Client: My target is a Paenibacillaceae protein containing a nitrile hydratase alpha/thiocyanate hydrolase gamma domain: MSKGEQLRQQIIQKAWADPAFKQLLLSDPRKALKEAFQIDVPPHIQLETLEETDSRYYLVIPPNPSTAIRNASDANVRAEW

My starting antibody Fv is: VH: QVQLQESGPGLVKPSETLSLTCTVSGFSDDSYHWHWVRQAPGKGLEWLGVIYYDGKTFYNTPFTSRLTISVDTSKNQFSLKLSSVTAADTAVYYCARTENMVIKHWGQGTLVTVSS VL: EIVLTQSPDFQSVTPKEKVTITCRASQSVLLFPHWYQQKPDQSPKLLIKHISQRASGIPSRFSGSGSGTDFTLTINSLEAEDAATYYCQQSFFSLRTFGQGTKLEIK

Computed backbone of the complex, before any changes:
């Protein structure tokens, strides 16, 4: 498991264990990550969180890596996350 | 620099309600996790519960039926009420505040004795 | 309920010795154990947050380590003012818990 994947799992596990953290993570994820995990998300990154349920799922489609190089600044913003 | 001060009666009769207030002074930012912790004489620290600035509360399991924590943000105060007290509730009561979700700032504590 | 169990409950130590206090959690608390010092007749004081990060103003002789369920507070070269009771605490769950405490006395 990569370090990024491990971190994502720890954040999810924290949200499952701590309803107050979960609420903050959903409403202000930048603040939640800063306070609980000491992660500084760069201010140009737009970070959103979504809660799945038994009947609501999200399929996330990342940028196509074969076309992502057209704009290096956009590619750099995406890669920093 | 946040400072906290507990206030309230030092003596409470059995079966009555213990009521304490914590007054917060100094600069206060968006830190909004406010805790009550107690310590019976000669014993360890016991976490009672937390209130967030938005009013959401979480109570330690043994206290869910007797404990109420509330906040008055206009007065920078938060309060503890513990109903139906017994001698087992005799303790020093601390109010405390988080910084980055970690309890960091503590009041000086106030002794509450439950006795006839 | 998450139980934090400290060891030892009590230790009498000579100045300048190394002291190790352990905390075991009944379930993983990930990166969210913390350590507090309480001197007689005083409020608790944060020593170490998030396993190993010293709080502001804490001397470098205090260090923390561990992972998951097993955490250690170490005091290198104990000083007389370190006579106190030490508590681990977890903030992984919204229901916080403290360990039962470890009392250190100086010989």

How does it sit?

Consultant: Every structure and binding verdict here comes from computation, not measurement. Numbering runs sequentially along each chain rather than following an antibody scheme.

The Fv covers a mostly helical surface. Light CDR3 makes backbone hydrogen bonds to target Lys14 and Ala17, while light CDR1 meets target Gln10, Lys14, Ala36 and Phe37. Heavy CDR2 lies over target Pro19, Ala20 and Gln23, and heavy CDR3 reaches target Phe21, Glu35 and Ala36.

Client: Heavy Met101 rests against those last three. Would heavy Met101 to Val be a gain or a loss for binding?

Consultant: Neither one, as predicted, so the start remains our reference, the best design so far. Valine keeps only target Ala36, and light His50 loses its hydrogen bond to target Gln38. Those lost contacts apparently contribute little.

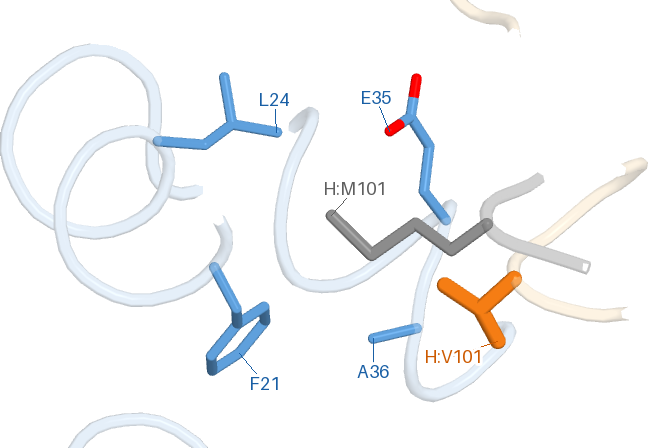
Heavy Met101 to Val, with the old side chain gray, the new one orange, and target Phe21, Leu24, Glu35 and Ala36 blue. Here and below, any dashes link polar atoms that lie close in one sampled model; some don't hold up in repeat predictions, and the text doesn't count them.

Client: Light Phe93, in CDR3, leans on target Ala17. Is the binder improved by light Phe93 to Ala?

Consultant: It appears so in the predictions, and this candidate becomes the reference. Alanine only grazes target Ala17, so added contact isn't the explanation. Perhaps the loop settles more easily without the ring.

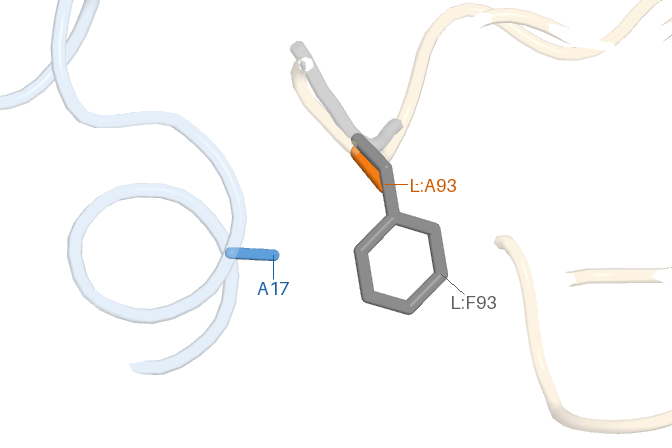
Light Phe93 to Ala beside target Ala17.

Client: The backbone of light Ser91 hydrogen-bonds to target Lys14, and light Arg96 brushes target Asp18. What do light Ser91 to Asn and Arg96 to Tyr do together?

Consultant: They greatly weaken predicted binding, leaving no reliable placement to inspect. Disturbing the loop or removing a positive charge near target Asp18 could be responsible.

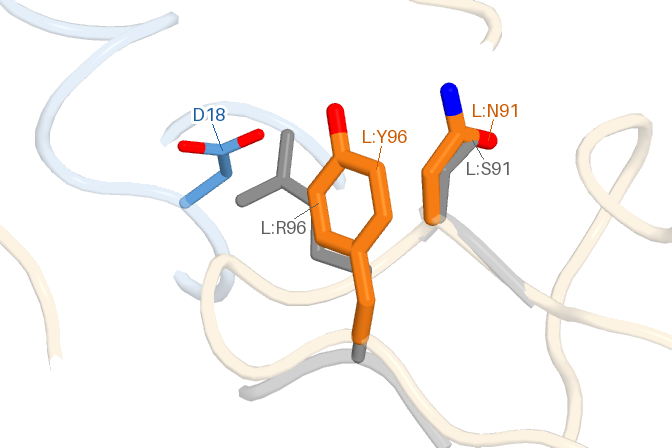
Light Ser91 to Asn and Arg96 to Tyr, with target Asp18.

Client: Heavy Phe58 touches target Pro19. Light Phe92 lies against target Gln13, Lys14 and Ala17, its backbone bonding to that lysine. Would heavy Phe58 to Ser with light Phe92 to Tyr be a gain or a loss?

Consultant: Neither is predicted, so the reference stays. Serine makes no lasting contact, while tyrosine preserves the aromatic packing and backbone bond. The Pro19 contact may be dispensable, unless the substitutions offset each other.

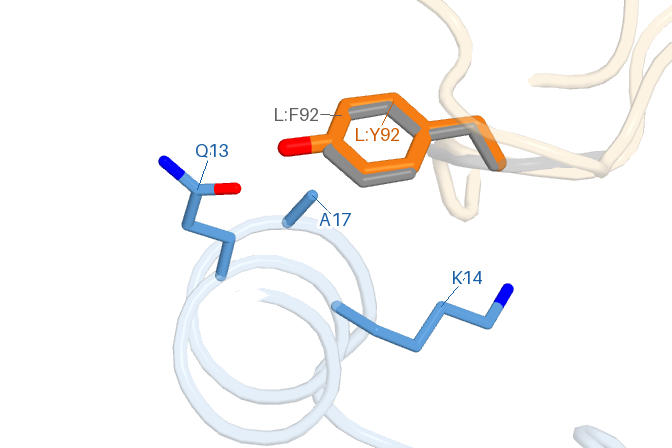
Light Phe92 to Tyr with target Gln13, Lys14 and Ala17.

Client: Light Leu30 contacts target Gln10 and Gln13. Light Ser94 touches target Asp18 and bonds backbone to backbone with target Ala17. Is the binder improved by light Leu30 to Tyr plus Ser94 to Asn?

Consultant: It appears not; modelled binding worsens. Those contacts all persist, and asparagine adds target Pro19, so the contacts don't explain the decline.

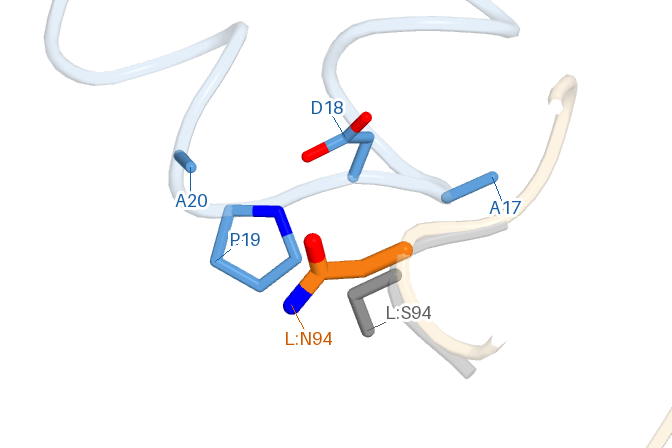
Light Ser94 to Asn with target Ala17, Asp18, Pro19 and Ala20.

Client: Light Ser91 and Phe92 both hold target Lys14 through their backbones. What do light Ser91 to Arg and Phe92 to Ile do to binding?

Consultant: They weaken it sharply in the prediction, and the binding geometry becomes uncertain. Arginine may repel the lysine, and isoleucine lacks the ring's broad face for covering the helix, but I can't separate their effects.

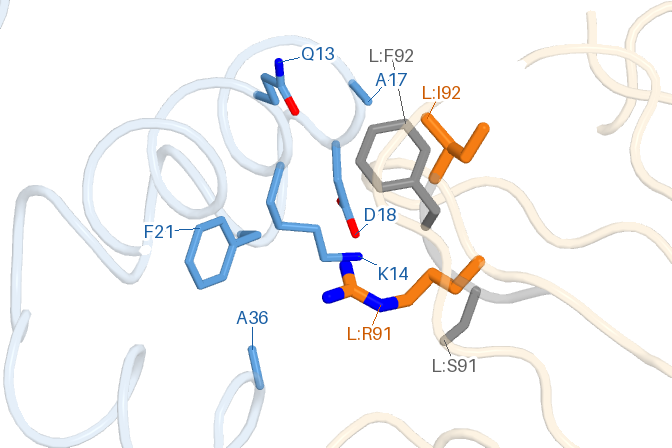
Light Ser91 to Arg and Phe92 to Ile, laid onto the reference pose, with target Gln13, Lys14, Ala17, Asp18, Phe21 and Ala36.

Client: Back to heavy Met101, against target Phe21, Glu35 and Ala36. Would heavy Met101 to Arg be a gain or a loss?

Consultant: A large predicted loss, with no trustworthy pose. Since valine is tolerated, losing methionine is unlikely to be the cause. A long, positive side chain probably sits badly near target Lys14.

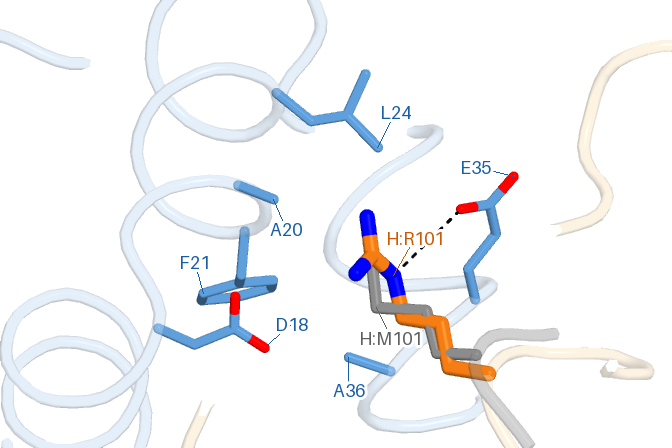
Heavy Met101 to Arg with target Asp18, Ala20, Phe21, Leu24, Glu35 and Ala36.

Client: Light Ala93 just skims target Ala17. Is the binder improved by light Ala93 to Thr?

Consultant: It appears not; predicted binding hardly changes, so alanine stays. Threonine makes the same faint contact, suggesting that a small polar group fits but has little to engage.

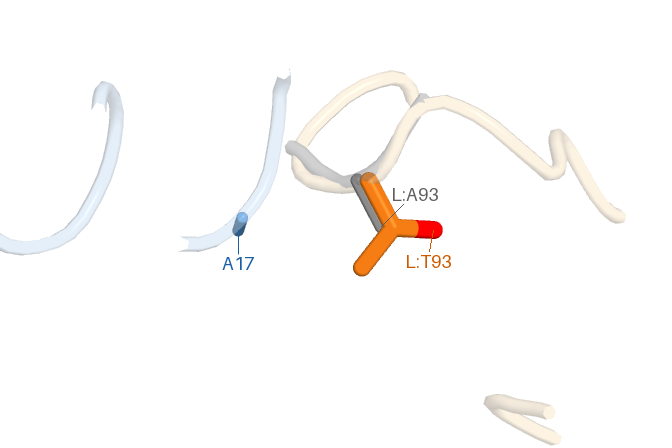
Light Ala93 to Thr beside target Ala17.

Client: Light Leu30, in CDR1, sits against target Gln10 and Gln13. What does light Leu30 to Phe do by itself?

Consultant: It weakens computed binding, although the ring touches both glutamines and light Gln53 gains a hydrogen bond to target Gln38. The contacts offer no clear cause. Leucine may fit this helix better than a flat ring, consistent with the earlier candidate carrying tyrosine here.

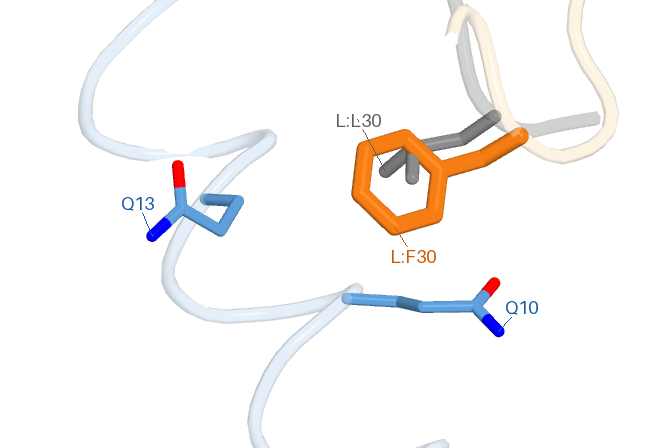
Light Leu30 to Phe with target Gln10 and Gln13.

Client: Nearby, light Phe32 nestles against target Lys14, Ala36 and Phe37. Would light Phe32 to Tyr be a gain or a loss?

Consultant: A large loss is predicted, and the Fv can't be placed with confidence. Tyrosine adds only a hydroxyl, so I infer a snug, largely nonpolar site lacking room or a hydrogen-bond partner for it.

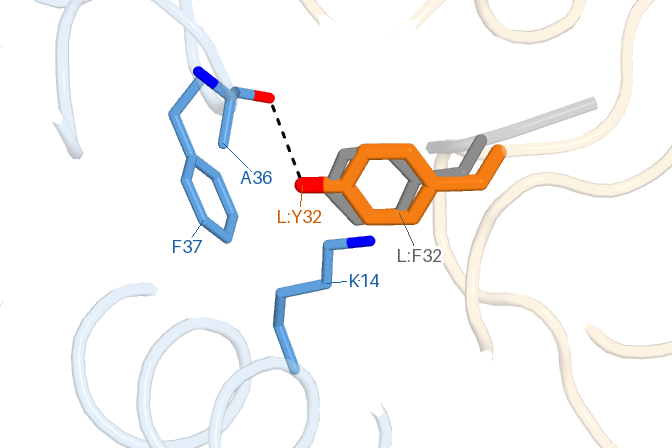
Light Phe32 to Tyr with target Lys14, Ala36 and Phe37.

Client: Heavy Asn100 lightly contacts target Glu35, and light Ser94 meets target Ala17 and Asp18. Is the binder improved by heavy Asn100 to Arg with light Ser94 to Tyr?

Consultant: It appears not; expected binding worsens. Arginine rests against target Glu35 but approaches the positive target Lys34. Tyrosine keeps serine's contacts, including the backbone bond, and adds target Pro19. Charge repulsion, extra bulk or both could be the cost.

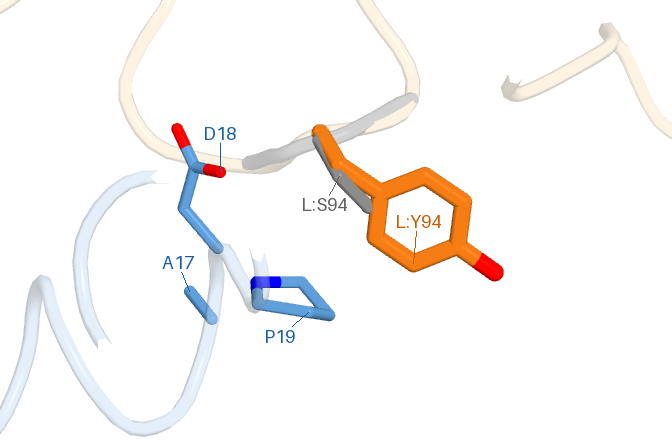
Light Ser94 to Tyr with target Ala17, Asp18 and Pro19.

Client: The reference still has heavy Met101 against target Phe21, Glu35 and Ala36. What does heavy Met101 to Glu do?

Consultant: It greatly strengthens predicted binding, making this the reference. Glutamate keeps target Ala36 and forms a salt bridge with target Lys14, while light Gln53 gains a hydrogen bond to target Gln38. The bridge seems to outweigh repulsion from nearby target Asp18. Charge would explain this position's pattern: neutral valine changes little, positive arginine hurts, and negative glutamate helps.

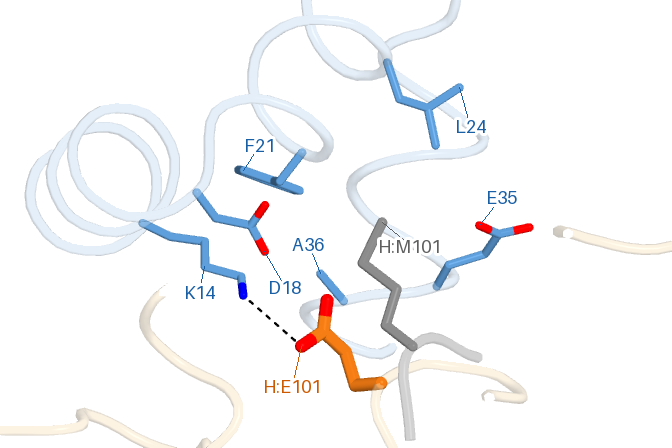
Heavy Met101 to Glu with target Lys14, Asp18, Phe21, Leu24, Glu35 and Ala36.

Client: Heavy Glu99, also in CDR3, has no consistent target contact. Would heavy Glu99 to Lys be a gain or a loss?

Consultant: Neither one, by prediction, and the reference stands. Lysine just reaches target Glu35. Their charges are complementary, but the encounter is probably too glancing to matter.

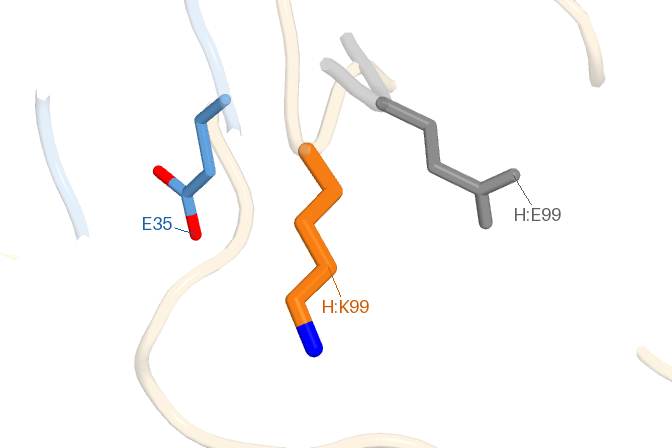
Heavy Glu99 to Lys with target Glu35.

Client: Light Ala93 still only grazes target Ala17. Is the binder improved by light Ala93 to Val?

Consultant: It appears not; modelled binding worsens. Valine adds no contact, and light Ser94 loses its backbone bond to target Ala17. A larger hydrophobic group may shift the loop. Size alone seems insufficient, since similarly shaped threonine is tolerated, albeit in the previous reference.

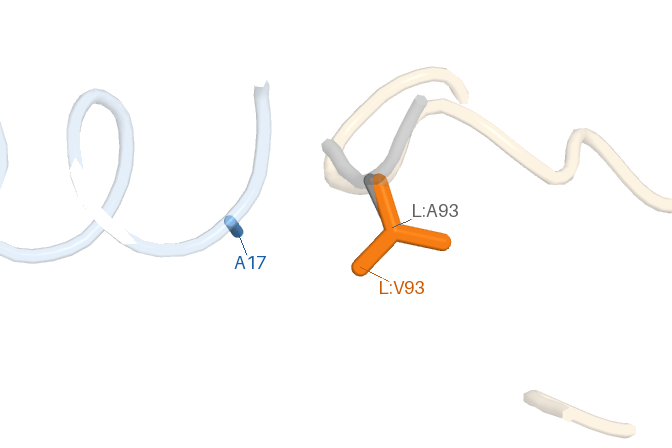
Light Ala93 to Val beside target Ala17.

Client: Neither heavy Glu99 nor light Leu95 steadily touches the target. What do heavy Glu99 to Lys and light Leu95 to Pro do together?

Consultant: They strengthen predicted binding, and both enter the reference. Lysine brushes target Glu35, while proline makes no sustained contact. Elsewhere, heavy His33 gains a hydrogen bond to target Glu35, heavy Tyr52 reaches target Leu24, and heavy Tyr53 meets target Lys31, though heavy Lys56 loses its bond to target Gln23.

Since the lysine alone changes little, proline seems to matter, by itself or in combination. Its constrained backbone may shape light CDR3 and adjust how the Fv sits.

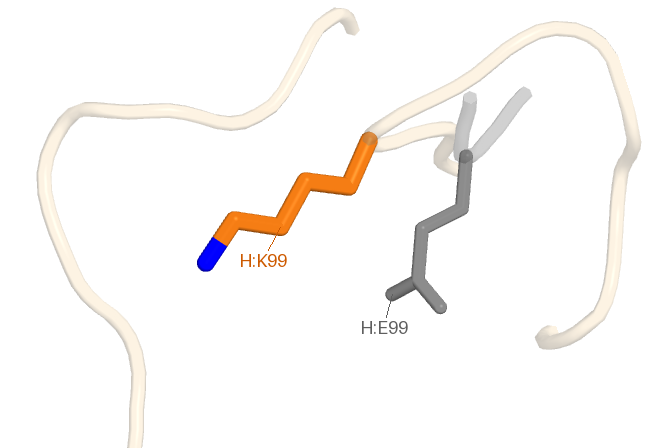
Heavy Glu99 to Lys, with no target residue close enough to draw.

Client: Light Ser91 retains its backbone bond to target Lys14. Would light Ser91 to Asn alone be a gain or a loss?

Consultant: A predicted loss. The bond survives, but heavy Glu101 now touches target Glu35, bringing negative charges together. The larger side chain may nudge the neighbouring heavy loop into a less favorable position.

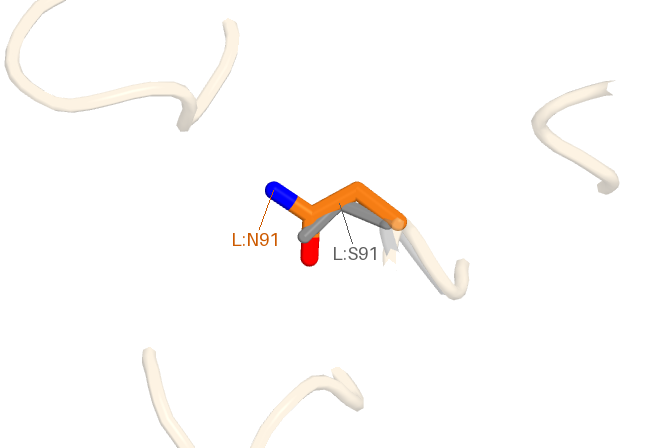
Light Ser91 to Asn, with no target residue close enough to draw.

Client: Which candidate ranks best overall?

Consultant: The one combining heavy Glu99 to Lys and Met101 to Glu with light Phe93 to Ala and Leu95 to Pro. Its predicted binding is far better than the start's, with a confidently modelled interface: VH: QVQLQESGPGLVKPSETLSLTCTVSGFSDDSYHWHWVRQAPGKGLEWLGVIYYDGKTFYNTPFTSRLTISVDTSKNQFSLKLSSVTAADTAVYYCARTKNEVIKHWGQGTLVTVSS VL: EIVLTQSPDFQSVTPKEKVTITCRASQSVLLFPHWYQQKPDQSPKLLIKHISQRASGIPSRFSGSGSGTDFTLTINSLEAEDAATYYCQQSFASPRTFGQGTKLEIK

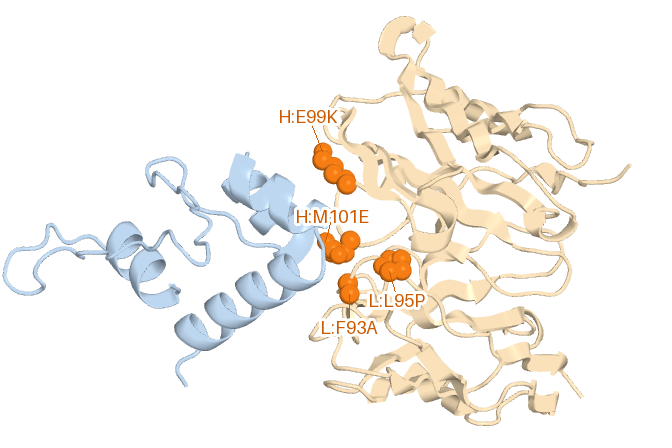
The whole final complex, with the target pale blue, the binder pale orange and side chains that differ from the start as orange spheres.

Client: So what does this target want from a binder?

Consultant: The predictions favor surrounding target Lys14 with a negative charge at heavy 101, phenylalanine at light 32, and backbone hydrogen bonds from light 91 and 92. In light CDR3 they favor small serine at 91, an aromatic ring at 92, and alanine or threonine at 93, with the Ser94 backbone bonded to target Ala17. Proline at light 95 is favored alongside lysine at heavy 99.

The heavy chain completes the modelled interface. Its His33 bonds to target Glu35, and its Tyr52, Tyr53 and Phe58 cover target Pro19, Ala20, Gln23, Leu24 and Lys31, though no candidate isolates their contributions.

The predictions argue against arginine at heavy 101, tyrosine at light 32, rings at light 30, larger residues at light 91, and phenylalanine or valine at light 93. Arginine at heavy 100 and larger residues at light 94 are suspect, but appear only in paired substitutions. Overall, they favor matched charge and preserved backbone bonds over added bulk.